# Designing a minibinder against an ArsR family transcriptional regulator

The target is an ArsR family transcriptional regulator from Actinomycetes.

Target sequence: MTKLQRPPAPHPAESVECCPAQNSNDSGRSSTDFEGLAAGLKAIADPTRLKILDIVATAPRSEVCVCDLPEPLGLTQPTVSHHLKVLVEAGLLRREKRGVWAYFSLVPAALGDLVASIPAADAPARFSVTQSGVSR

Starting minibinder sequence: SLDEIYARQLEEIAERLEGAGSMEEVYRLMHEVDRVAERMEDPDLKEYYLDEFGKALDELEEKLAGEEGAEKFQEAVQELAYNLKMIIRRGRAQ

The predicted pose of the binder on its target:
């Protein structure tokens, strides 16, 4: 018996919406996990915040004093402080005081865990149409 | 005592901080504050100064986060300088 040619339902709404929103039109289900994921992705969807993460990751001992960030970023301190707050609230950076200074370091595994939460983030490249280094 | 000399140096830095016109200048002066405080011979006084100066700097940075106004900057810097002076007075009273 087994005529599973076509799954029935499309109950796309199972845990999920891991896929592009096409299915979401029909399901409209729980958005709690998606809101956390979206908030995390919004926190890194900014060139400045990606550059901050890179600076921290490549710094000696993988940490940076707040005072050393404005210059390589070419930004004012208030703007840098805003970006740091966004990254800390997203759980991607940790802030610690040492004497007078605040130091920032990566939260272990946090960025990798965020990326792994994206639906199909580890899917193999089945069609691999991406040309090398071409488009955008 | 050496700590009394250092406390006077901290007061001089706090006075210069009142005239700071940029965060770069604030950070340079706070680097001087940090260096002087780290030289304190009394470890309890050193910890007190470093902790309290650090909190004062945090307050300035939080007040300025996302703000880009010269008036807001001047207010925050004046508040920082005042707080440093008060911290130093309390430390010298010990």
């Amino acid at each position: 018996m087994t005529k599973l040619q076509r799954p029935p339902a499309p109950h796309p709404a199972e845990s999920v919406e891991c896929c592009p929103a096409q299915n979401s039109n029909d399901s409209g289900r729980s958005s709690t996990d998606f809101e956390g994921l979206a908030a995390g992705l919004k926190a890194i969807a900014d060139p400045t915040r990606l550059k901050i993460l890179d600076i921290v990751a490549t710094a000696p001992r993988s940490e940076v004093c707040v005072c050393d960030l404005p210059e390589p970023l070419g930004l004012t301190q208030p703007t840098v402080s805003h970006h740091l707050k966004v990254l800390v609230e997203a759980g991607l950076l940790r802030r610690e005081k040492r004497g007078v200074w605040a130091y920032f370091s990566l939260v272990p595994a946090a960025l990798g865990d965020l990326v792994a939460s994206i639906p199909a983030a580890d899917a193999p490249a089945r069609f691999s149409v991406t040309q090398s280094g071409v488009s955008r | 005592s050496l700590d009394e000399i250092y406390a006077r140096q901290l007061e001089e830095i706090a006075e210069r901080l009142e005239g700071a016109g940029s965060m770069e200048e604030v950070y340079r002066l706070m680097h001087e504050v940090d260096r002087v405080a780290e030289r304190m011979e009394d470890p309890d006084l050193k910890e007190y100064y470093l902790d309290e100066f650090g909190k004062a700097l945090d307050e300035l940075e939080e007040k300025l986060a996302g703000e880009e106004g010269a008036e807001k900057f001047q207010e925050a810097v004046q508040e920082l300088a005042y707080n440093l002076k008060m911290i130093i007075r309390r430390g010298r009273a010990q």

All structures and changes in binding described here are a computer model's predictions, and none has been measured.

## The helix 2 face and the helix 3 charges

What happens when M23F puts an aromatic ring on the binder's helix 2? Predicted binding is improved. The methionine lies against the target's Q77, and the phenylalanine keeps that contact while also reaching the neighbouring P78. Flat aromatic rings sit well against proline, so broader nonpolar coverage of this target helix is a plausible reason for the gain. The variant becomes the working design.

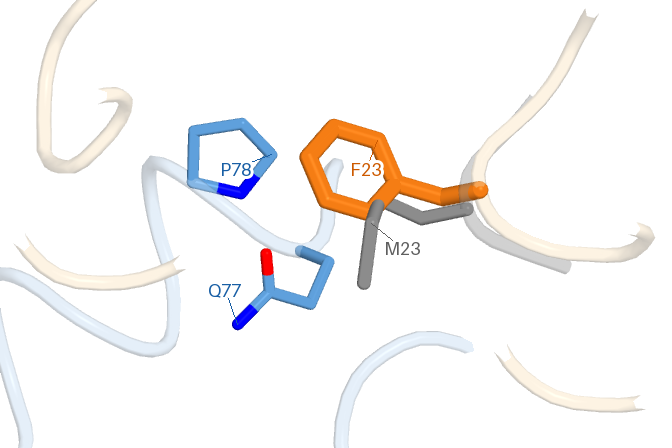
M23F beside Q77 and P78, with the old side chain in gray, the new one in orange and the target's residues in blue. Throughout, dashed lines are the polar contacts of just the one model drawn; the text counts only contacts that most of the models share.

How does the working design respond to D58M, which removes a negative charge from helix 3? Predicted binding is unchanged. The aspartate forms salt bridges with the target's R95 and K97, whereas methionine only rests against R95, and the binder's G54 also loses its backbone hydrogen bond to K97. Other acidic residues on the binder appear to compensate, as D51 pairs with K97 and E62 with R95. The working design keeps D58.

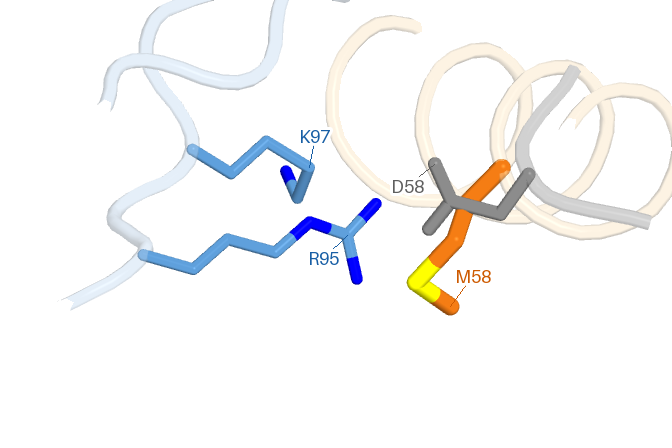
D58M with the target's R95 and K97.

What does Y27F do by taking the hydroxyl off a helix 2 tyrosine? The variant performs about the same in silico. Both rings lie against the target's C67, Q77 and W101, but only tyrosine can form the hydrogen bond to Q77. That bond seems to add little here, perhaps because an exposed polar group can bond to water just as well. The mutation is not kept.

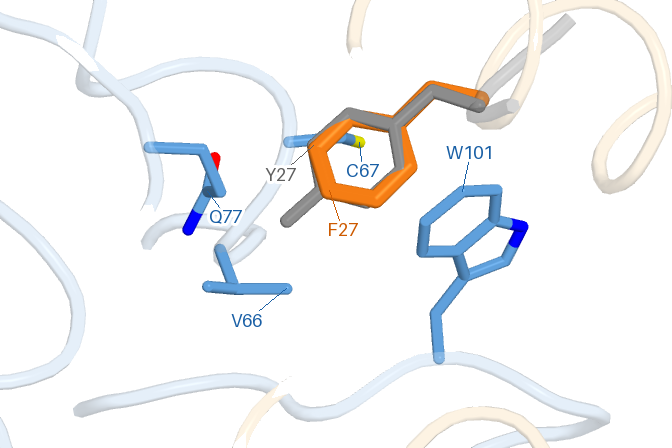
Y27F among the target's V66, C67, Q77 and W101.

What if the same position becomes arginine, Y27R, together with G54A on helix 3? This design is expected to be a much stronger binder. R27 preserves the contacts with the target's C67 and W101 and still forms a hydrogen bond to Q77, a dual role that suits its long stem and polar tip. A54 trades the glycine's backbone hydrogen bond to K97 for contact with K97 and V100, and alanine also generally stabilizes a helix better than glycine.

Nearby, the binder's D51 takes over the K97 salt bridge from D58, and its E61 settles against the target's S81 and forms a hydrogen bond with it. The gain cannot be divided between the two mutations, and both enter the working design.

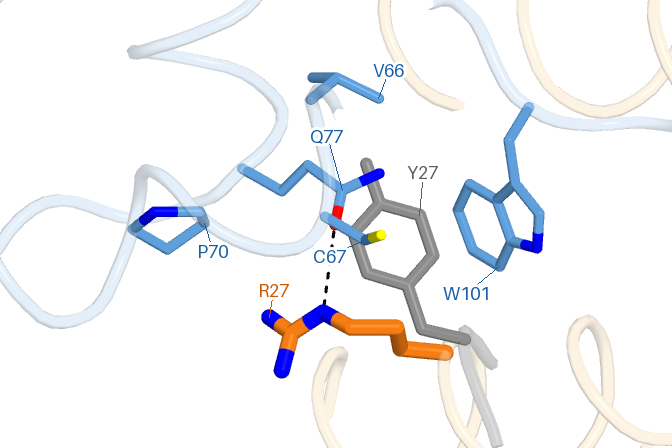
Y27R surrounded by the target's V66, C67, P70, Q77 and W101.

## Around the target's G99 and V100 loop

How does a large aromatic side chain fare further along helix 2, with E38W? It underperforms the working design in silico. The glutamate only grazes the target's G99, while tryptophan makes fuller contact with it. Glycine has no side chain to bury, so the indole may gain too little to make up for replacing a charged, well-solvated residue. The contacts alone do not establish the cause, and E38 stays.

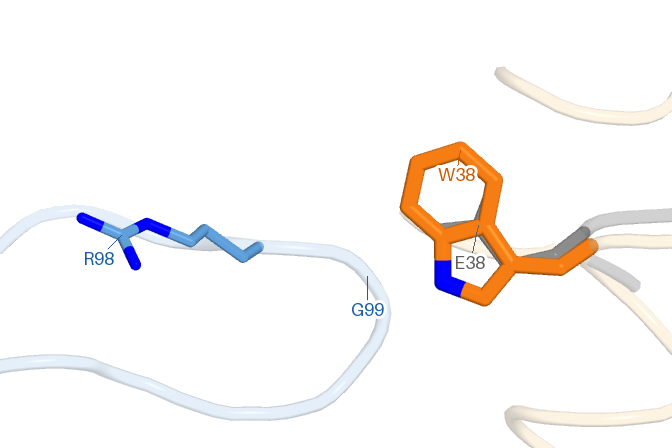
E38W near the target's R98 and G99.

And what does tryptophan do on helix 3, through L50W? Predicted binding stays about level. Leucine and tryptophan both rest against the target's G99, and the larger ring finds no new partner. The position apparently has room for bulk without rewarding it, so L50 is retained.

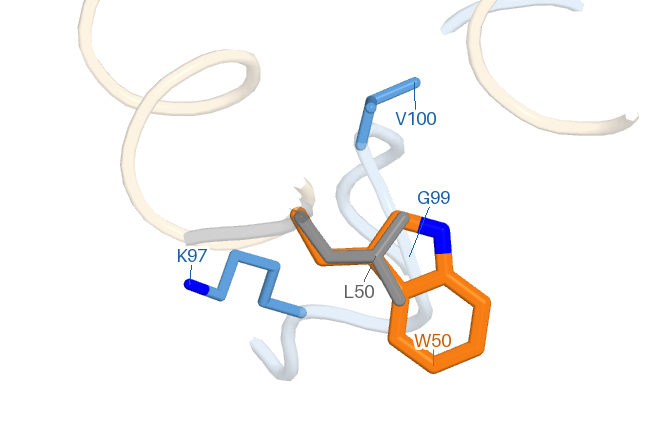
L50W alongside the target's K97, G99 and V100.

What comes of pairing D34F on helix 2 with A65Q in the loop after helix 3? The result is a far poorer predicted binder. In the working design, D34 touches the target's V100 and forms a hydrogen bond to its backbone, while A65 just brushes P78, T79 and H82. The model cannot place the variant on the target reliably, so there are no new contacts to interpret. Phenylalanine's side chain cannot make the aspartate's hydrogen bond, and glutamine needs more space than alanine, so either could be responsible. Neither is kept.

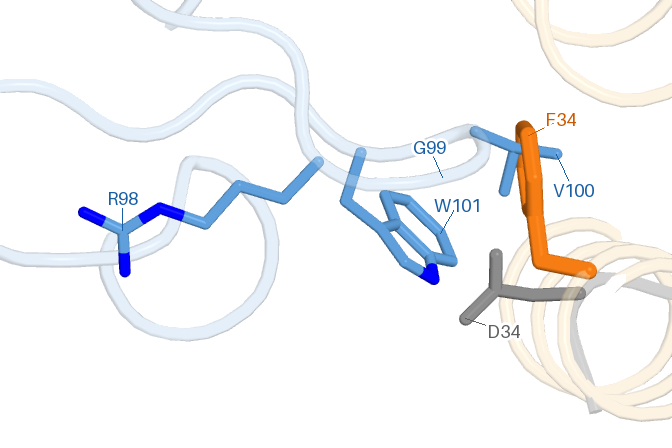
D34F, with the variant laid onto the earlier design's pose, beside the target's R98, G99, V100 and W101.

## The surface around the target's W101

What follows when H31E replaces a helix 2 histidine with an acid? Predicted binding is reduced. The histidine touches the target's C67 and W101 and forms a hydrogen bond with W101. Glutamate keeps only the contact with W101, and the binder's R27 loses its hydrogen bond to Q77 as well. A compact ring that offers both a flat face and a polar atom probably fits this spot better than a flexible, charged chain. H31 remains.

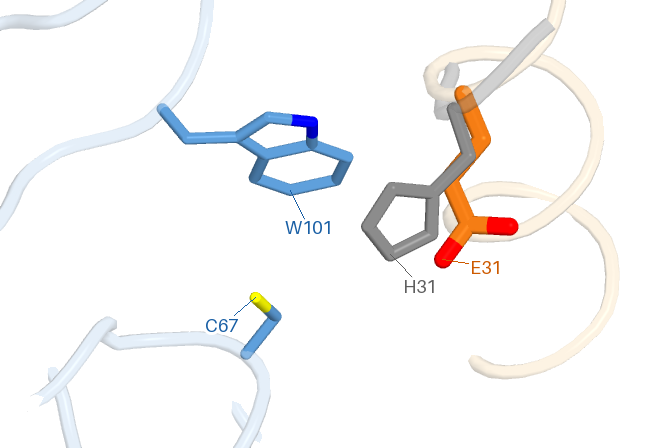
H31E next to the target's C67 and W101.

How does A54L, a longer nonpolar side chain on helix 3, compare with the working design? It is expected to bind about equally well. Leucine retains the alanine's contacts with the target's K97 and V100 and extends to W101. Elsewhere, the binder's M30 meets V100 and its E61 meets P78. The extra contacts bring no predicted benefit, a reminder that touching more of the target does not by itself improve a design. A54 stays.

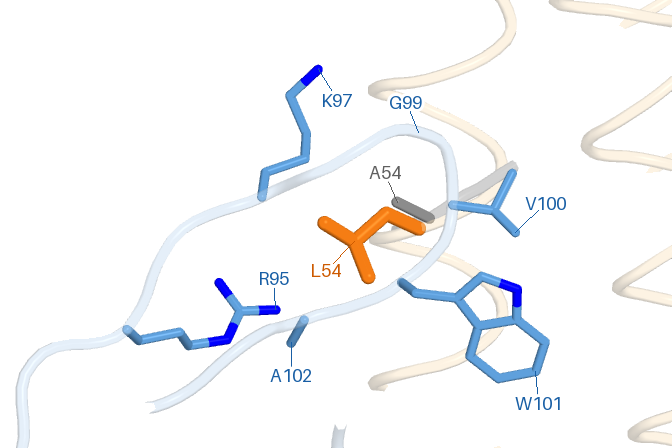
A54L among the target's R95, K97, G99, V100, W101 and A102.

What about L57Y, one turn further along helix 3? This variant is expected to be a much weaker binder. L57 lies against the target's W101, a good match of aliphatic side chain and aromatic ring. With tyrosine there, the model finds no dependable arrangement for the complex. The longer, more rigid side chain may not fit, or its hydroxyl may be buried without a partner, but neither idea can be checked against contacts. The working design keeps leucine.

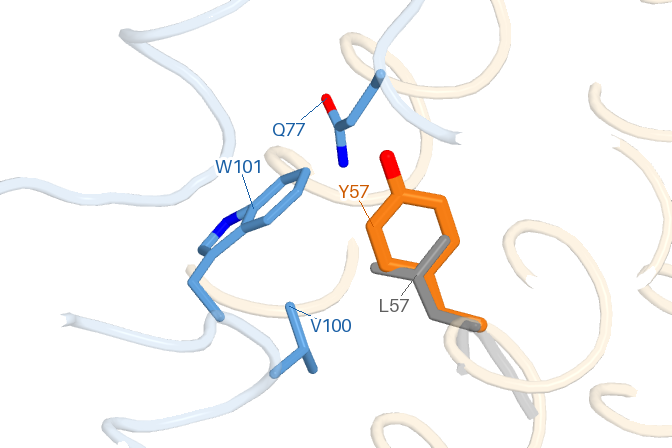
L57Y, with the variant laid onto the earlier design's pose, near the target's Q77, V100 and W101.

## The target helix carrying Q77, P78 and S81

What happens if F23M restores the original methionine while E61L makes a helix 3 position nonpolar? Predicted binding is sharply reduced. M23 touches the target's Q77 and P78 here, as the phenylalanine does. E61 forms hydrogen bonds with the target's Q77 and S81, and leucine replaces them with simple contact against Q77, P78 and S81.

Covering polar groups without bonding to them is often costly, which makes E61L a reasonable suspect. However, the first trial favors phenylalanine over methionine at position 23, so both mutations may contribute. Neither is carried forward.

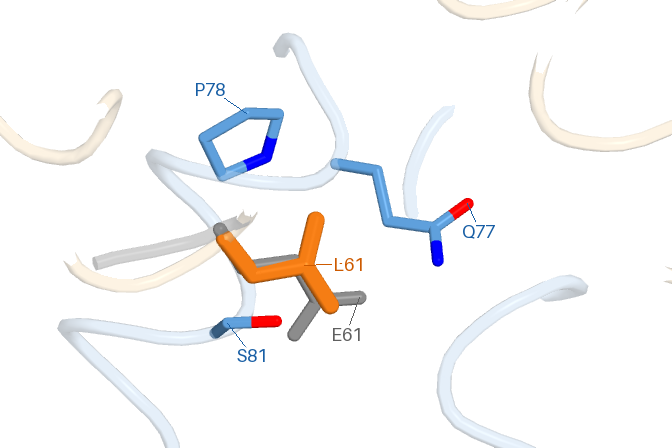
E61L against the target's Q77, P78 and S81.

How do D58E and L64F, each enlarging a helix 3 side chain, work together? The pair underperforms by a wide margin in silico. E58 keeps the salt bridge with the target's R95, and F64 touches P78 just as leucine does. The differences lie elsewhere: the binder's R27 loses its hydrogen bond to Q77 and A54 leaves K97, while M30 gains contact with V100. This suggests a shift in how the binder sits, though the trial cannot say which mutation causes it. Both are dropped.

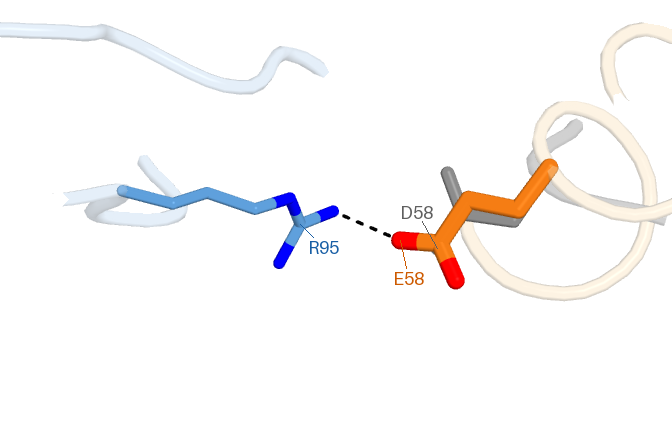
D58E beside the target's R95.

What if L64F comes instead with R35E, a charge reversal on helix 2? This too is a much poorer predicted binder. Neither arginine nor glutamate at position 35 holds a lasting contact with the target. F64 again sits against the target's P78, and the binder's M30 again reaches V100, so the contacts do not explain the loss. Suspicion falls on the shared L64F, although a charge reversal can act at a distance. The working design is left as it is.

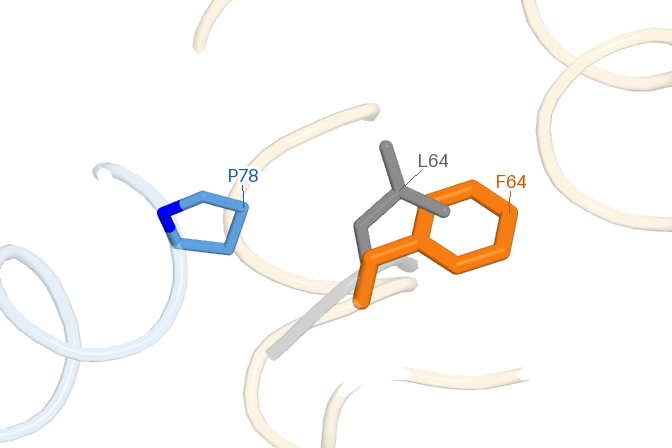
L64F beside the target's P78.

And how does L64F fare alongside H31A, which shortens the helix 2 histidine? Predicted binding falls steeply. Alanine gives up the histidine's contact with the target's C67 and its hydrogen bond to W101, and now only skims W101. F64 still meets P78, and the binder's V33 comes into contact with V100.

Losing the histidine could be costly in itself, as H31E suggests. Still, every combination containing L64F shows a large predicted loss, so the ring may be too bulky here even though one suits position 23, beside the same proline. This remains an inference because L64F is not tested alone. Neither mutation is kept.

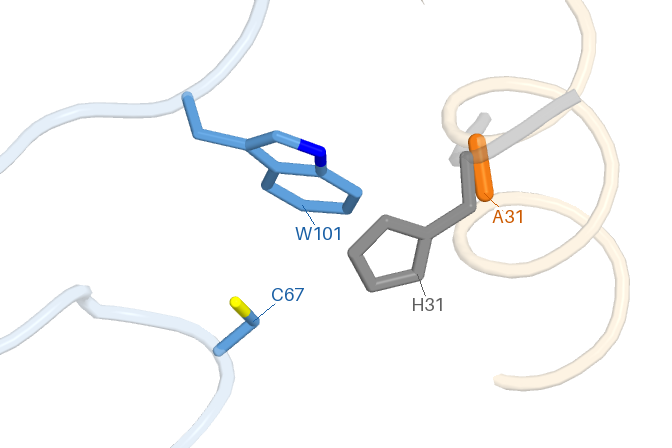
H31A with the target's C67 and W101.

## The V100 contact and the binder's helix 4

What does D34E change by lengthening a helix 2 acid? Predicted binding is essentially the same. Like aspartate, glutamate touches the target's V100 and forms a hydrogen bond to its backbone. The loop seems to accept a carboxylate at either length, and the working design keeps D34.

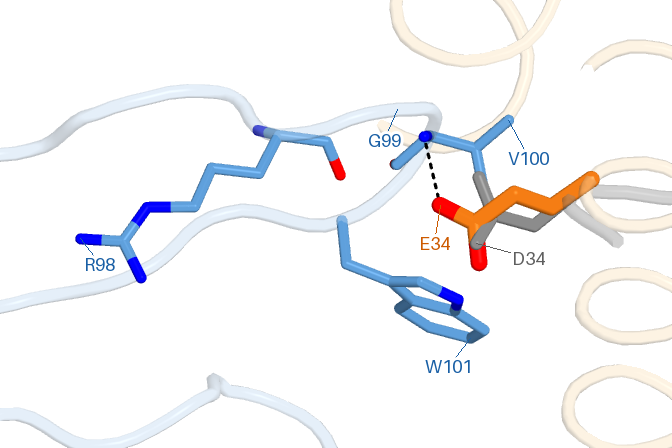
D34E near the target's R98, G99, V100 and W101.

What is the effect of L80F, on the binder's helix 4? It outperforms the working design in silico. Neither leucine nor phenylalanine at this position stays in contact with the target. The binder's M30 gains contact with the target's V100, but that also happens in variants that do not improve, so it is a weak explanation. The ring may instead alter the binder's internal packing and steady the helices that face the target. L80F joins the working design.

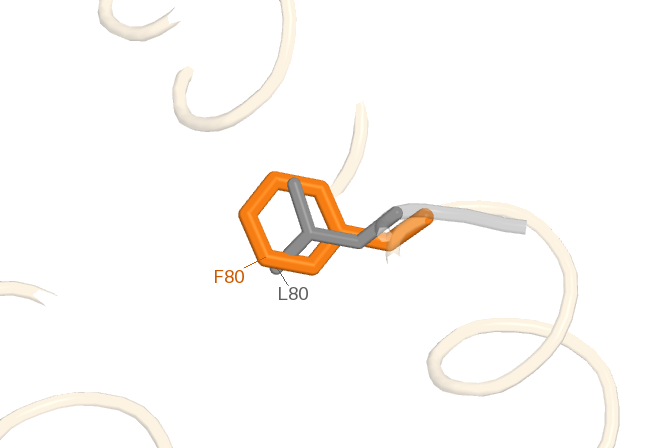
L80F, with no target residue close enough to be drawn.

What happens when M30L swaps a helix 2 methionine for a branched side chain? The variant is neither a better nor a poorer predicted binder. Methionine touches the target's V100 and W101, while the shorter leucine reaches only W101. Giving up V100 at no apparent cost supports the idea that this contact is not the source of the L80F gain. M30 is retained.

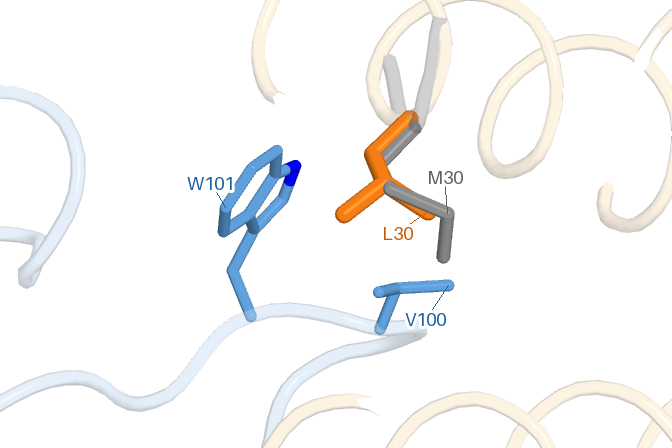
M30L beside the target's V100 and W101.

## Facing the target's P78 and K85

How do two conservative mutations on helix 3, E62D and L64I, fare together? The design is expected to be a weaker binder. D62 maintains the glutamate's salt bridge with the target's K85, and I64 maintains the leucine's contact with P78, so the partners give no explanation. Aspartate and isoleucine are both generally less favorable in a helix than the residues they replace, which may matter, but their effects cannot be separated. Neither is adopted.

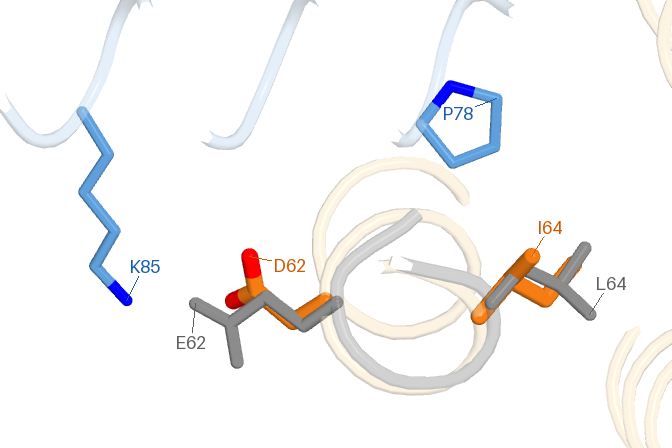
L64I and E62D with the target's P78 and K85.

What does a polar amide do in place of the helix 2 ring, with F23Q? Predicted binding is greatly reduced. Phenylalanine covers the target's Q77 and P78, whereas glutamine touches only P78. The binder's E61 also loses its close fit against S81, and the salt bridge to K97 passes from D51 to D58. Together with the methionine results, this suggests that position 23 needs nonpolar surface, preferably a broad ring. F23 stays.

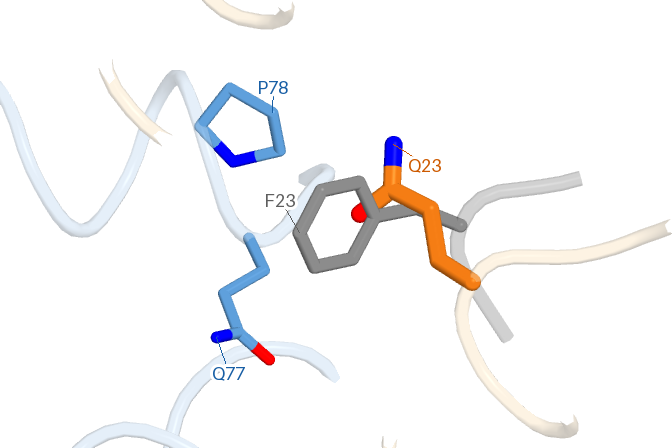
F23Q next to the target's Q77 and P78.

## What this target wants from a binder

The best design carries M23F, Y27R, G54A and L80F. It is expected to be a much stronger binder than the starting design, and its interface is modelled with confidence.

Final minibinder sequence: SLDEIYARQLEEIAERLEGAGSFEEVRRLMHEVDRVAERMEDPDLKEYYLDEFAKALDELEEKLAGEEGAEKFQEAVQEFAYNLKMIIRRGRAQ

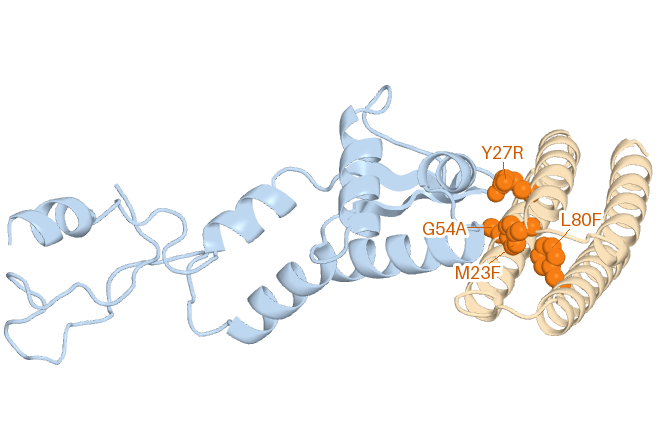
The whole final complex, with the target in pale blue, the binder in pale orange and the side chains that differ from the start as orange spheres.

The predictions favor a binder whose helices 2 and 3 span the target's Q77 and P78 on one side and its V100 and W101 on the other. Around the target's W101, they favor histidine at binder position 31, leucine at 57, and methionine or leucine at 30. Arginine at 27, reaching C67, Q77 and W101, is favored in combination with alanine at 54, where leucine is also tolerated. Against Q77 and P78, position 23 does best with phenylalanine, while 64 is safest left as leucine.

Acidic side chains supply much of the polar contact. Aspartate or glutamate at binder position 34 bonds to the target's V100 backbone, and E61 bonds to Q77 and S81, although the value of these bonds is not isolated. The binder's D51, D58 and E62 pair with the target's K97, R95 and K85 respectively, and D58 appears replaceable when neighbouring acids can step in. Away from the interface, phenylalanine at binder position 80 improves predicted binding, presumably indirectly.

The predictions argue against glutamine at binder position 23, glutamate at 31, tryptophan at 38 and tyrosine at 57. With less certainty, since they appear only in combinations, they also discourage phenylalanine at 34 or 64 and leucine at 61. Extra bulk at 50 or 54 earns nothing, so the model seems to reward a side chain's fit to its spot more than its size.